# Substitutions in an antibody Fv against a halobacterial output domain

The target was a halobacterial output domain-containing protein.

Target sequence: MYMASSELSTSDLLDQQLTVRRVDSVDPTATVRHVDQLEPAALEEFYELCEDGGSIPVTDAELEVGEVIVFTDYFVVDGV

Starting Fv, with its heavy (HC) and light (LC) chains each numbered sequentially: VH: EVQLVESGGGLVKPGGSLKLSCAASGFTFDDYFMSWVRQTPEKRLEWVAMISMLGSNSYYPDSVKGRFTISRDNAKNTLYLQMSSLRSEDTAMYYCARFDIYKSLAYWGQGTLVTVSS VL: DIQMTQSPASQSASLGESVTITCLASQTRRIRIAWYQQKPGKSPQLLIYAASKLADGVPSRFSGSGSGTKFSFKISSLQAEDFVSYYCQQHRIVSSTFGGGTKLEIK

Predicted complex (target, then binder):
């Protein structure tokens, strides 16, 4: 029980904060949403993430790690 | 050079309707959220509407919700504000403004005057 | 919604002096603050964004500061063209509120 979760524990730690990074191309398997498709809460989160040094707690987030947001560029949501 | 030119203002009676237009040029129009902001005769600035890049979402303060509709035609680089059930307190100069995620409302038009009076 | 209380409503000052204008937000976390100048007969012009960052082409005598619910805007070494009106704004994508404005008069 304890040792079977070590990768899950690492994954849980990586999901504590969300950030975004600009990318030139999109992984074909990624979930992709345009900013127009975001609900108001998710849109406010995205704008906060786009500020310099922006991050939000994963537990408060509507955005999901690994999804791509289409804005003026492609932005990948990362877990930190 | 970014340019925003409003039109369609005028004199209307209370309860009337009016549609404002804003012609945009000098930038890729559908890369930006767009906004309407009005200035009352008392010089107060009031935000009245915001619309997303493709027009899928729009937002309003309670003071105009249900009476005003923001829209855009990206093929024509034009923003609109349909106003209905107008009241005397809607009398204002109406500005079109481009929203920038980093710089807020850095670009404004020159405004179009709406007067609601008997 | 957030209320923005801007003070003073008017201020007299002489050339070369410094003035400070304040805005108080009623409450909220994550307030984004901008400051605008408006000359008579013209639309507002952005001076400060993100509470403290100068917009392009804005002279360095303009500055902004603050956090939480209290924000300040300062003009150092007042020039003749600075005796006009100023507004603060909090903005979020789904809502925005302006302060009541400050008219700066030469004396």
């Amino acid at each position: 029980m304890y040792m079977a979760s070590s990768e899950l524990s690492t994954s849980d730690l990586l999901d504590q904060q969300l950030t975004v990074r600009r990318v030139d191309s999109v992984d074909p398997t990624a979930t992709v949403r345009h900013v127009d498709q975001l609900e108001p809460a998710a849109l406010e989160e995205f704008y906060e993430l786009c500020e310099d040094g922006g991050s939000i707690p994963v537990t408060d987030a509507e955005l999901e790690v690994g999804e791509v947001i289409v804005f003026t560029d492609y932005f990948v949501v990362d877990g930190v | 050079e970014v340019q925003l030119v409003e039109s369609g203002g005028g004199l209307v009676k209370p309860g009337g309707s009016l549609k404002l237009s804003c012609a945009a040029s000098g930038f890729t129009f559908d890369d930006y959220f767009m906004s309407w902001v009005r200035q009352t005769p008392e010089k107060r600035l009031e935000w009245v509407a915001m619309i997303s890049m493709l027009g899928s979402n729009s937002y309003y303060p309670d003071s105009v919700k249900g009476r005003f509709t923001i829209s855009r035609d990206n093929a024509k680089n034009t923003l609109y504000l349909q106003m209905s059930s107008l009241r005397s307190e809607d009398t204002a100069m109406y500005y079109c403004a481009r929203f920038d995620i980093y710089k807020s409302l850095a670009y404004w038009g020159q405004g179009t005057l709406v007067t609601v009076s008997s | 919604d957030i209320q923005m209380t801007q003070s003073p409503a008017s201020q007299s000052a002489s050339l070369g002096e410094s003035v400070t204008i304040t805005c108080l937000a009623s409450q909220t976390r994550r307030i984004r603050i901008a400051w605008y100048q408006q000359k008579p007969g013209k639309s507002p012009q952005l001076l400060i964004y993100a509470a403290s960052k100068l917009a392009d082409g804005v002279p360095s005598r303009f500055s902004g500061s603050g956090s939480g619910t209290k924000f300040s805007f300062k003009i150092s070494s007042l020039q003749a063209e600075d005796f006009v009106s100023y507004y603060c704004q909090q903005h979020r994508i789904v809502s925005s509120t302006f302060g009541g404005g400050t008219k700066l008069e030469i004396k």

All structures and effects described here came from structure prediction, and binding was never measured.

## The HC loops facing target Asp36, Leu43 and Phe71

In trial 1, HC M53H lowered predicted affinity. HC Met53, in CDR-H2, had rested against target His34 and Phe71 while its backbone hydrogen-bonded to Asp36. Histidine kept that bond and the Phe71 contact but exchanged His34 for Val35. A rigid, polar ring probably suited this partly hydrophobic patch less well than flexible methionine.

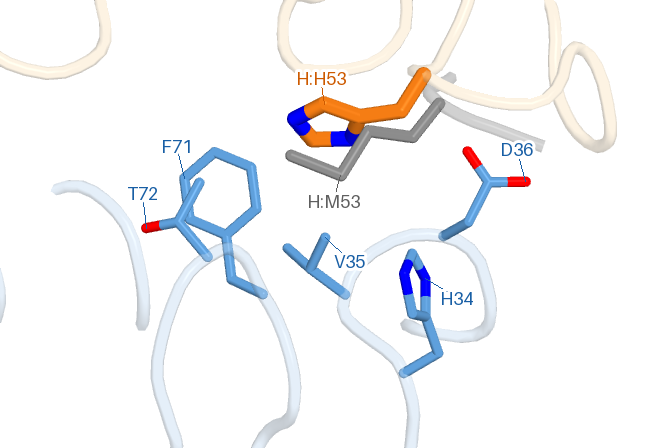
HC M53H is shown with the old side chain in gray, the new one in orange, and target His34, Val35, Asp36, Phe71 and Thr72 in blue. Here and below, any dashes link polar atoms that lie close in one sampled model; the description keeps to bonds found in a majority of the models.

Trial 2 paired HC D31N + HC S56R, and computed binding went down. HC Asn31 only grazed target Thr72, which the aspartate had leaned on. HC Arg56 lost the serine's side-chain hydrogen bond to target Asp36 and formed no salt bridge in exchange, and the backbone bond from HC Gly55 also disappeared. A small hydroxyl may have served this carboxylate better than a long cation, though neither substitution was tested alone.

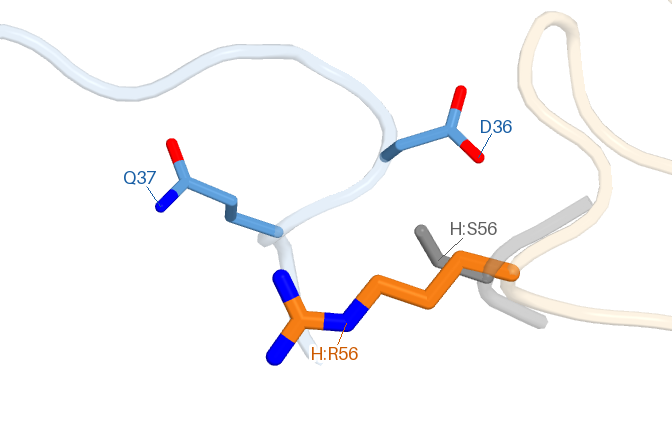
HC S56R is shown beside target Asp36 and Gln37.

With HC L54N + HC I101L + LC V94G in trial 3, predicted affinity fell sharply. HC Leu54 had covered target His34 and Asp36, HC Ile101 had met Tyr47, Cys50 and Phe71, and LC Val94 had touched Pro40 and bonded to Glu44 through its backbone. The variant could not be placed reliably, so its contacts were unknown. Removing nonpolar surface at HC 54 and LC 94 was one plausible cost.

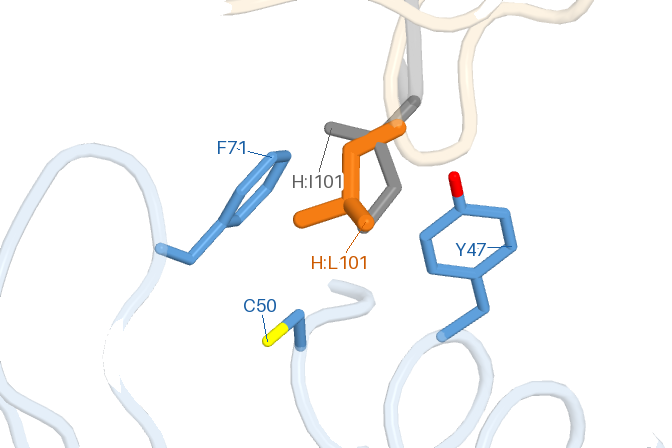
HC I101L is shown with target Tyr47, Cys50 and Phe71.

HC F33Y, in trial 4, sent computed binding down. HC Phe33 of CDR-H1 had lain against target Leu43, and the tyrosine variant gave no dependable complex. The only addition was a hydroxyl, which may have lacked room or a hydrogen-bonding partner in these nonpolar surroundings.

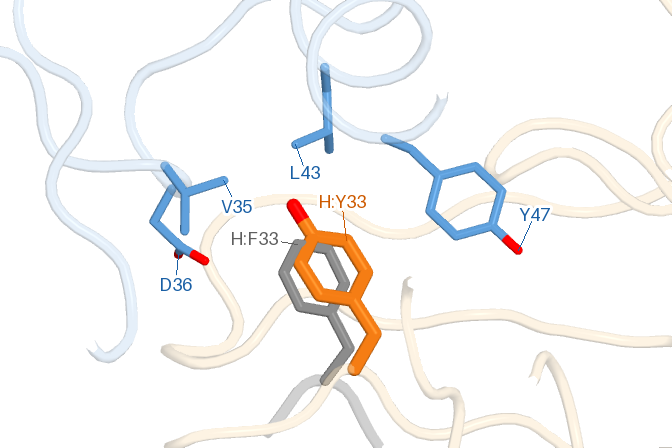
HC F33Y is shown near target Val35, Asp36, Leu43 and Tyr47.

Trial 5 combined HC F33W + HC S56G + LC R92N, and predicted affinity fell. The substitutions enlarged the ring beside target Leu43, deleted a hydroxyl bonded to Asp36, and replaced an arginine that had scarcely reached Glu44. The resulting arrangement was too uncertain to show which mattered.

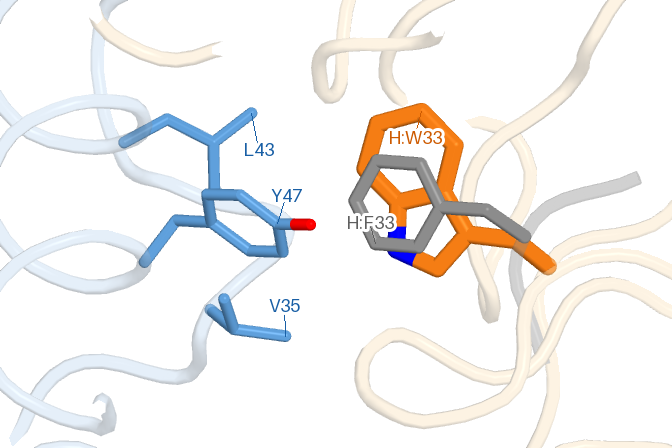
HC F33W is shown with target Val35, Leu43 and Tyr47.

## The acidic sites at target Asp36, Glu44 and Glu51

After HC G55I + HC Y102L + LC R32K in trial 6, computed binding went down. LC Arg32 had formed salt bridges with target Glu44 and Glu51, whereas lysine lay along Tyr47, Glu48 and Glu51 without forming any. Arginine's broad guanidinium may have spanned the carboxylates more easily.

HC Leu102 still touched target Cys50 but lost the tyrosine's hydrogen bond to its backbone. HC Ile55 added packing against target Asp36, while neighboring HC Leu54 lost its own packing. Any of these changes could have contributed.

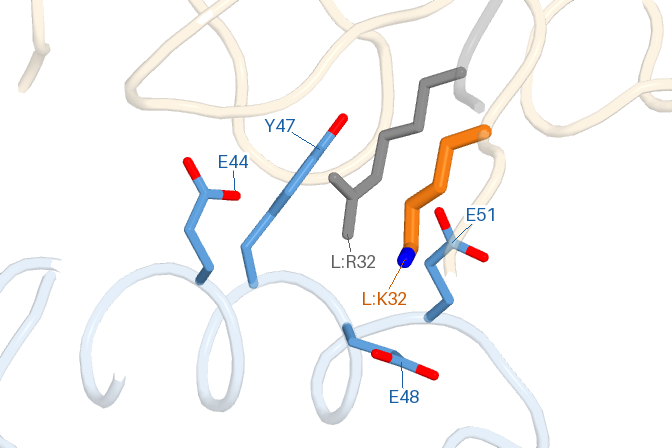
LC R32K is shown among target Glu44, Tyr47, Glu48 and Glu51.

Trial 7 introduced HC G55R alone, and predicted affinity fell. HC Gly55 had bonded to target Asp36 through its backbone, and no trustworthy placement emerged for the arginine variant despite the complementary charge. Glycine permits backbone angles that other residues resist, which this turn may have needed.

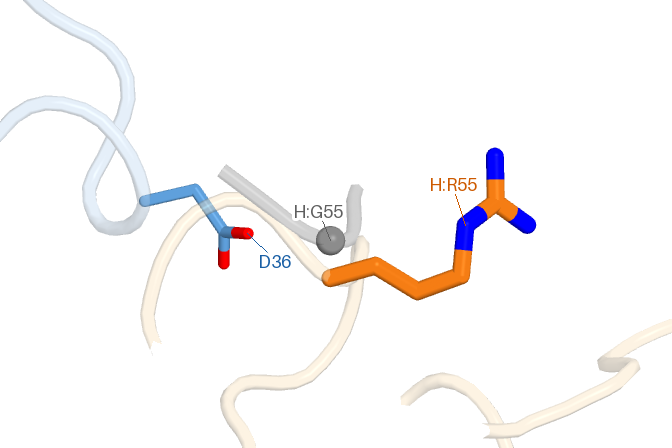
HC G55R is shown next to target Asp36.

In trial 8, HC D31Y + HC F33W + HC L54D drove computed binding far down. The original side chains had touched target Thr72, Leu43, and His34 with Asp36, respectively, but the new contacts could not be established. An aspartate at HC 54 might have repelled target Asp36, and tryptophan might have crowded Leu43.

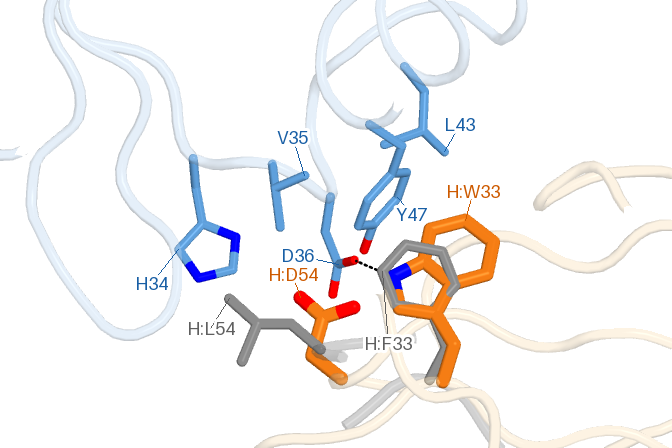
HC F33W + HC L54D are shown with target His34, Val35, Asp36, Leu43 and Tyr47.

## From target Asp36 to the Leu43–Tyr47 helix

HC S52L, in trial 9, raised predicted affinity. HC Ser52 had hydrogen-bonded to target Asp36, while leucine packed against both Asp36 and Leu43. HC Phe33 lost its contact with target Leu43, and HC Ser56 retained only its side-chain bond to Asp36. Filling the space toward the helix with a nonpolar group apparently outweighed those losses. The substitution was carried forward into the working design, which until then had been the starting Fv.

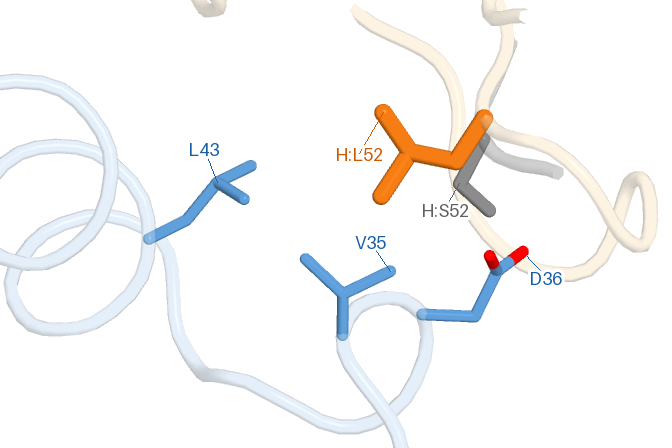
HC S52L is shown with target Val35, Asp36 and Leu43.

Trial 10 added HC M53N + HC I101V + LC R29Y, and computed binding went down steeply. HC Asn53 kept target Phe71 but lost His34 and the backbone bond to Asp36. The shorter HC Val101 gained a backbone bond to target Tyr47 but no longer reached Phe46, which isoleucine touched in the working design. LC 29 made no lasting contact either way. Thinner hydrophobic packing at the HC positions seemed the likeliest cause.

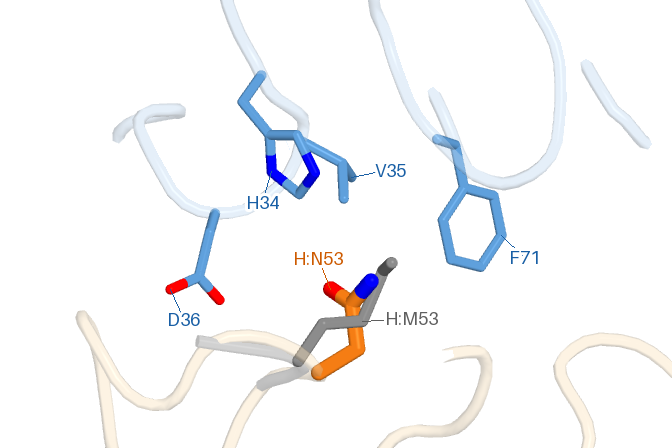
HC M53N is shown facing target His34, Val35, Asp36 and Phe71.

With HC I101F + LC V94T in trial 11, predicted affinity rose. HC Phe101, in CDR-H3, kept target Tyr47 and Phe71, exchanged Phe46 for Cys50, and gained a backbone hydrogen bond to Tyr47. LC Thr94, in CDR-L3, preserved valine's contacts with target Pro40 and Glu44 and added a side-chain hydrogen bond to Glu44.

Both made chemical sense: one set a ring among aromatic residues, and the other offered a carboxylate a hydroxyl with little change in shape. Their shares could not be separated, and both joined the working design.

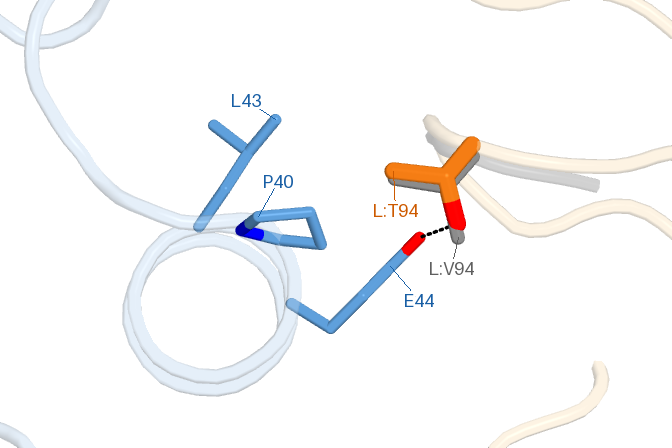
LC V94T is shown beside target Pro40, Leu43 and Glu44.

In trial 12, HC L52W + HC L54A + LC I93P produced a large fall in predicted affinity, and the complex had no reliable geometry. LC Ile93 had touched target Leu43 and Tyr47 and made a backbone bond to Glu44, which proline, lacking an amide hydrogen, could not donate. Tryptophan may also have overfilled the space between target Asp36 and Leu43, while alanine offered little to cover His34.

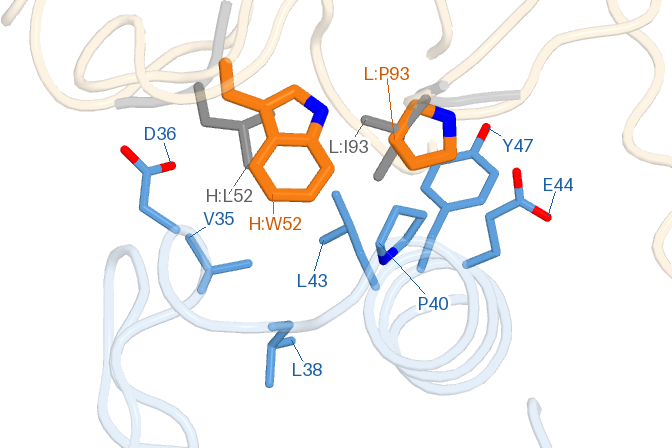
HC L52W + LC I93P are shown with target residues including Asp36, Leu43, Glu44 and Tyr47.

## CDR-H2 and the LC edge

Trial 13, HC L54R + LC R30T, left computed binding about level. HC Arg54 reproduced leucine's contacts with target His34 and Asp36, perhaps through its aliphatic stem. LC Thr30 gave up the salt bridge to target Glu48, and HC Gly55 lost its bond to Asp36. New packing by HC Phe101 on target Phe46 and by LC Arg32 on Glu51 may have compensated. Neither substitution was kept.

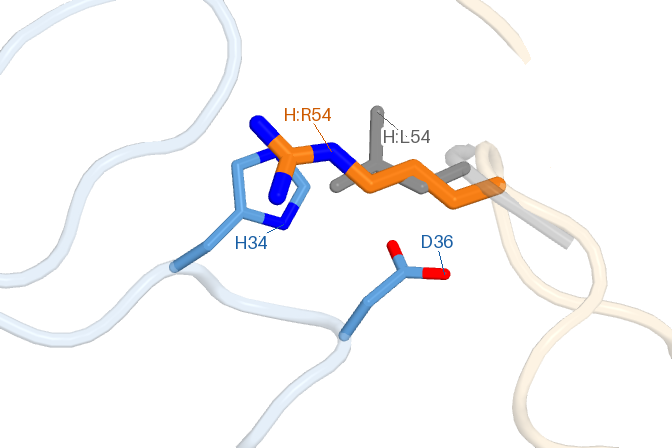
HC L54R is shown against target His34 and Asp36.

Trial 14 brought together HC M53L + HC N57S + LC I31T, and computed binding went up. HC Leu53 kept all of methionine's contacts and added target Val35. HC Ser57 preserved the hydrogen bond to the target Asp36 backbone, and LC 31 had no persistent contact before or after. Elsewhere, HC Phe101 reached target Phe46 and LC His91 met Tyr47. Fuller hydrophobic packing was a reasonable explanation, although no single substitution could be credited. All three entered the working design.

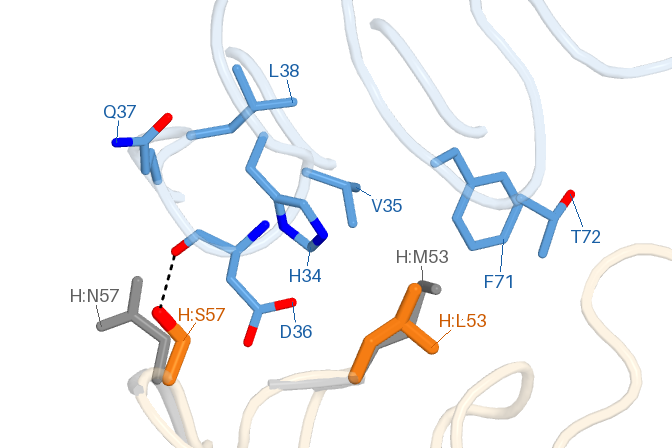
HC M53L + HC N57S are shown with target His34 through Leu38, Phe71 and Thr72.

Under HC L52I + HC L54Y + HC S56L in trial 15, predicted affinity fell a long way. HC Ile52 added target Val35, HC Tyr54 kept the earlier contacts, and LC Arg92 gained a salt bridge to Glu44. However, HC Leu56 replaced a hydrogen bond to target Asp36 with nonpolar contact, and HC Tyr102 came away from Cys50 and Glu51. Enclosing the Asp36 carboxylate while removing a donor may have cost more than the added contacts returned.

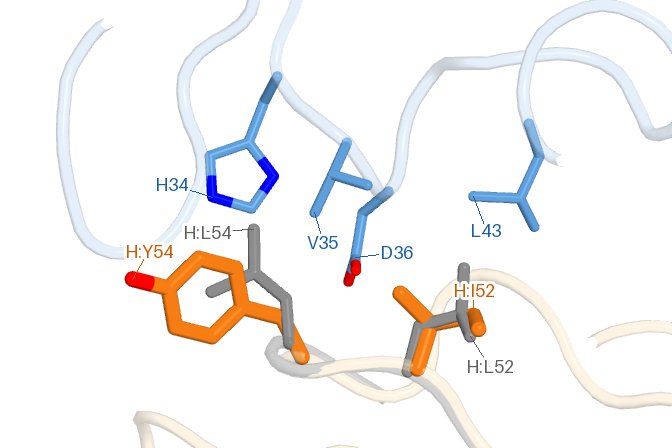
HC L52I + HC L54Y are shown near target His34, Val35, Asp36 and Leu43.

In trial 16, LC A55E left predicted affinity essentially unchanged. Neither residue at this CDR-L2 position engaged the target consistently. LC Lys53 gained a salt bridge to target Asp52, while HC Tyr102 lost its hold on Cys50 and Glu51, and these indirect shifts may have cancelled. The substitution was not retained.

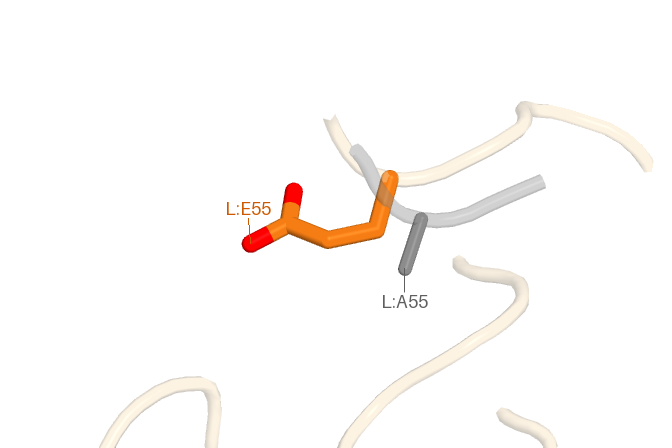
LC A55E is shown with no target residue near enough to draw.

## The whole interface

The best design was the working design from trial 14, carrying HC S52L + HC M53L + HC N57S + HC I101F + LC I31T + LC V94T. Its predicted affinity had risen far above that of the starting Fv, and its interface was modelled with confidence.

Final sequence: VH: EVQLVESGGGLVKPGGSLKLSCAASGFTFDDYFMSWVRQTPEKRLEWVAMILLLGSSSYYPDSVKGRFTISRDNAKNTLYLQMSSLRSEDTAMYYCARFDFYKSLAYWGQGTLVTVSS VL: DIQMTQSPASQSASLGESVTITCLASQTRRTRIAWYQQKPGKSPQLLIYAASKLADGVPSRFSGSGSGTKFSFKISSLQAEDFVSYYCQQHRITSSTFGGGTKLEIK

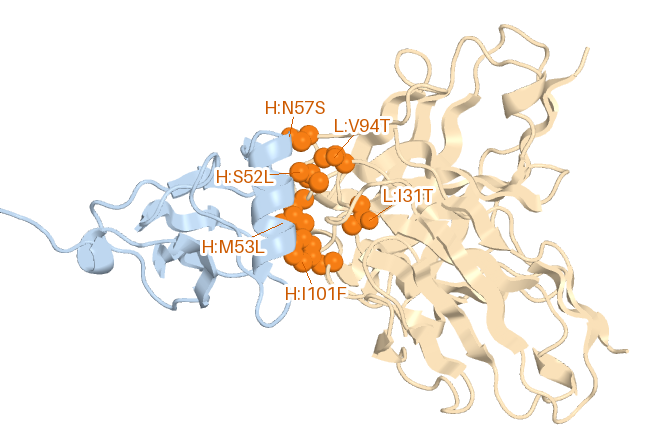
The whole final complex is shown with the target in pale blue, the binder in pale orange and the substituted side chains as orange spheres.

The predictions favored a binder that surrounded target Asp36 with hydrogen bonds and covered the neighboring hydrophobic surface. The bonds came from the backbone of HC 53 to 55 and from small polar side chains at HC 56 and 57. Leucines at HC 52 to 54 and phenylalanines at HC 33, 99 and 101 covered target His34, Val35, Leu43, Phe46, Tyr47 and Phe71. Along the acidic helix, the favored design used the LC Ile93 backbone and LC Thr94 hydroxyl at target Glu44, and LC Arg32 at Glu51. The salt bridge from LC Arg30 appeared more dispensable. Of the retained substitutions, only HC S52L was tested alone.

The predictions disfavored histidine at HC 53, tyrosine at HC 33 and arginine in place of HC Gly55. Less directly, combined substitutions argued against tryptophan at HC 33 or 52, short or acidic residues at HC 54, losing the HC Ser56 hydroxyl, and proline at LC 93. Although the site was acidic, no variant with an added arginine near target Asp36 raised predicted affinity.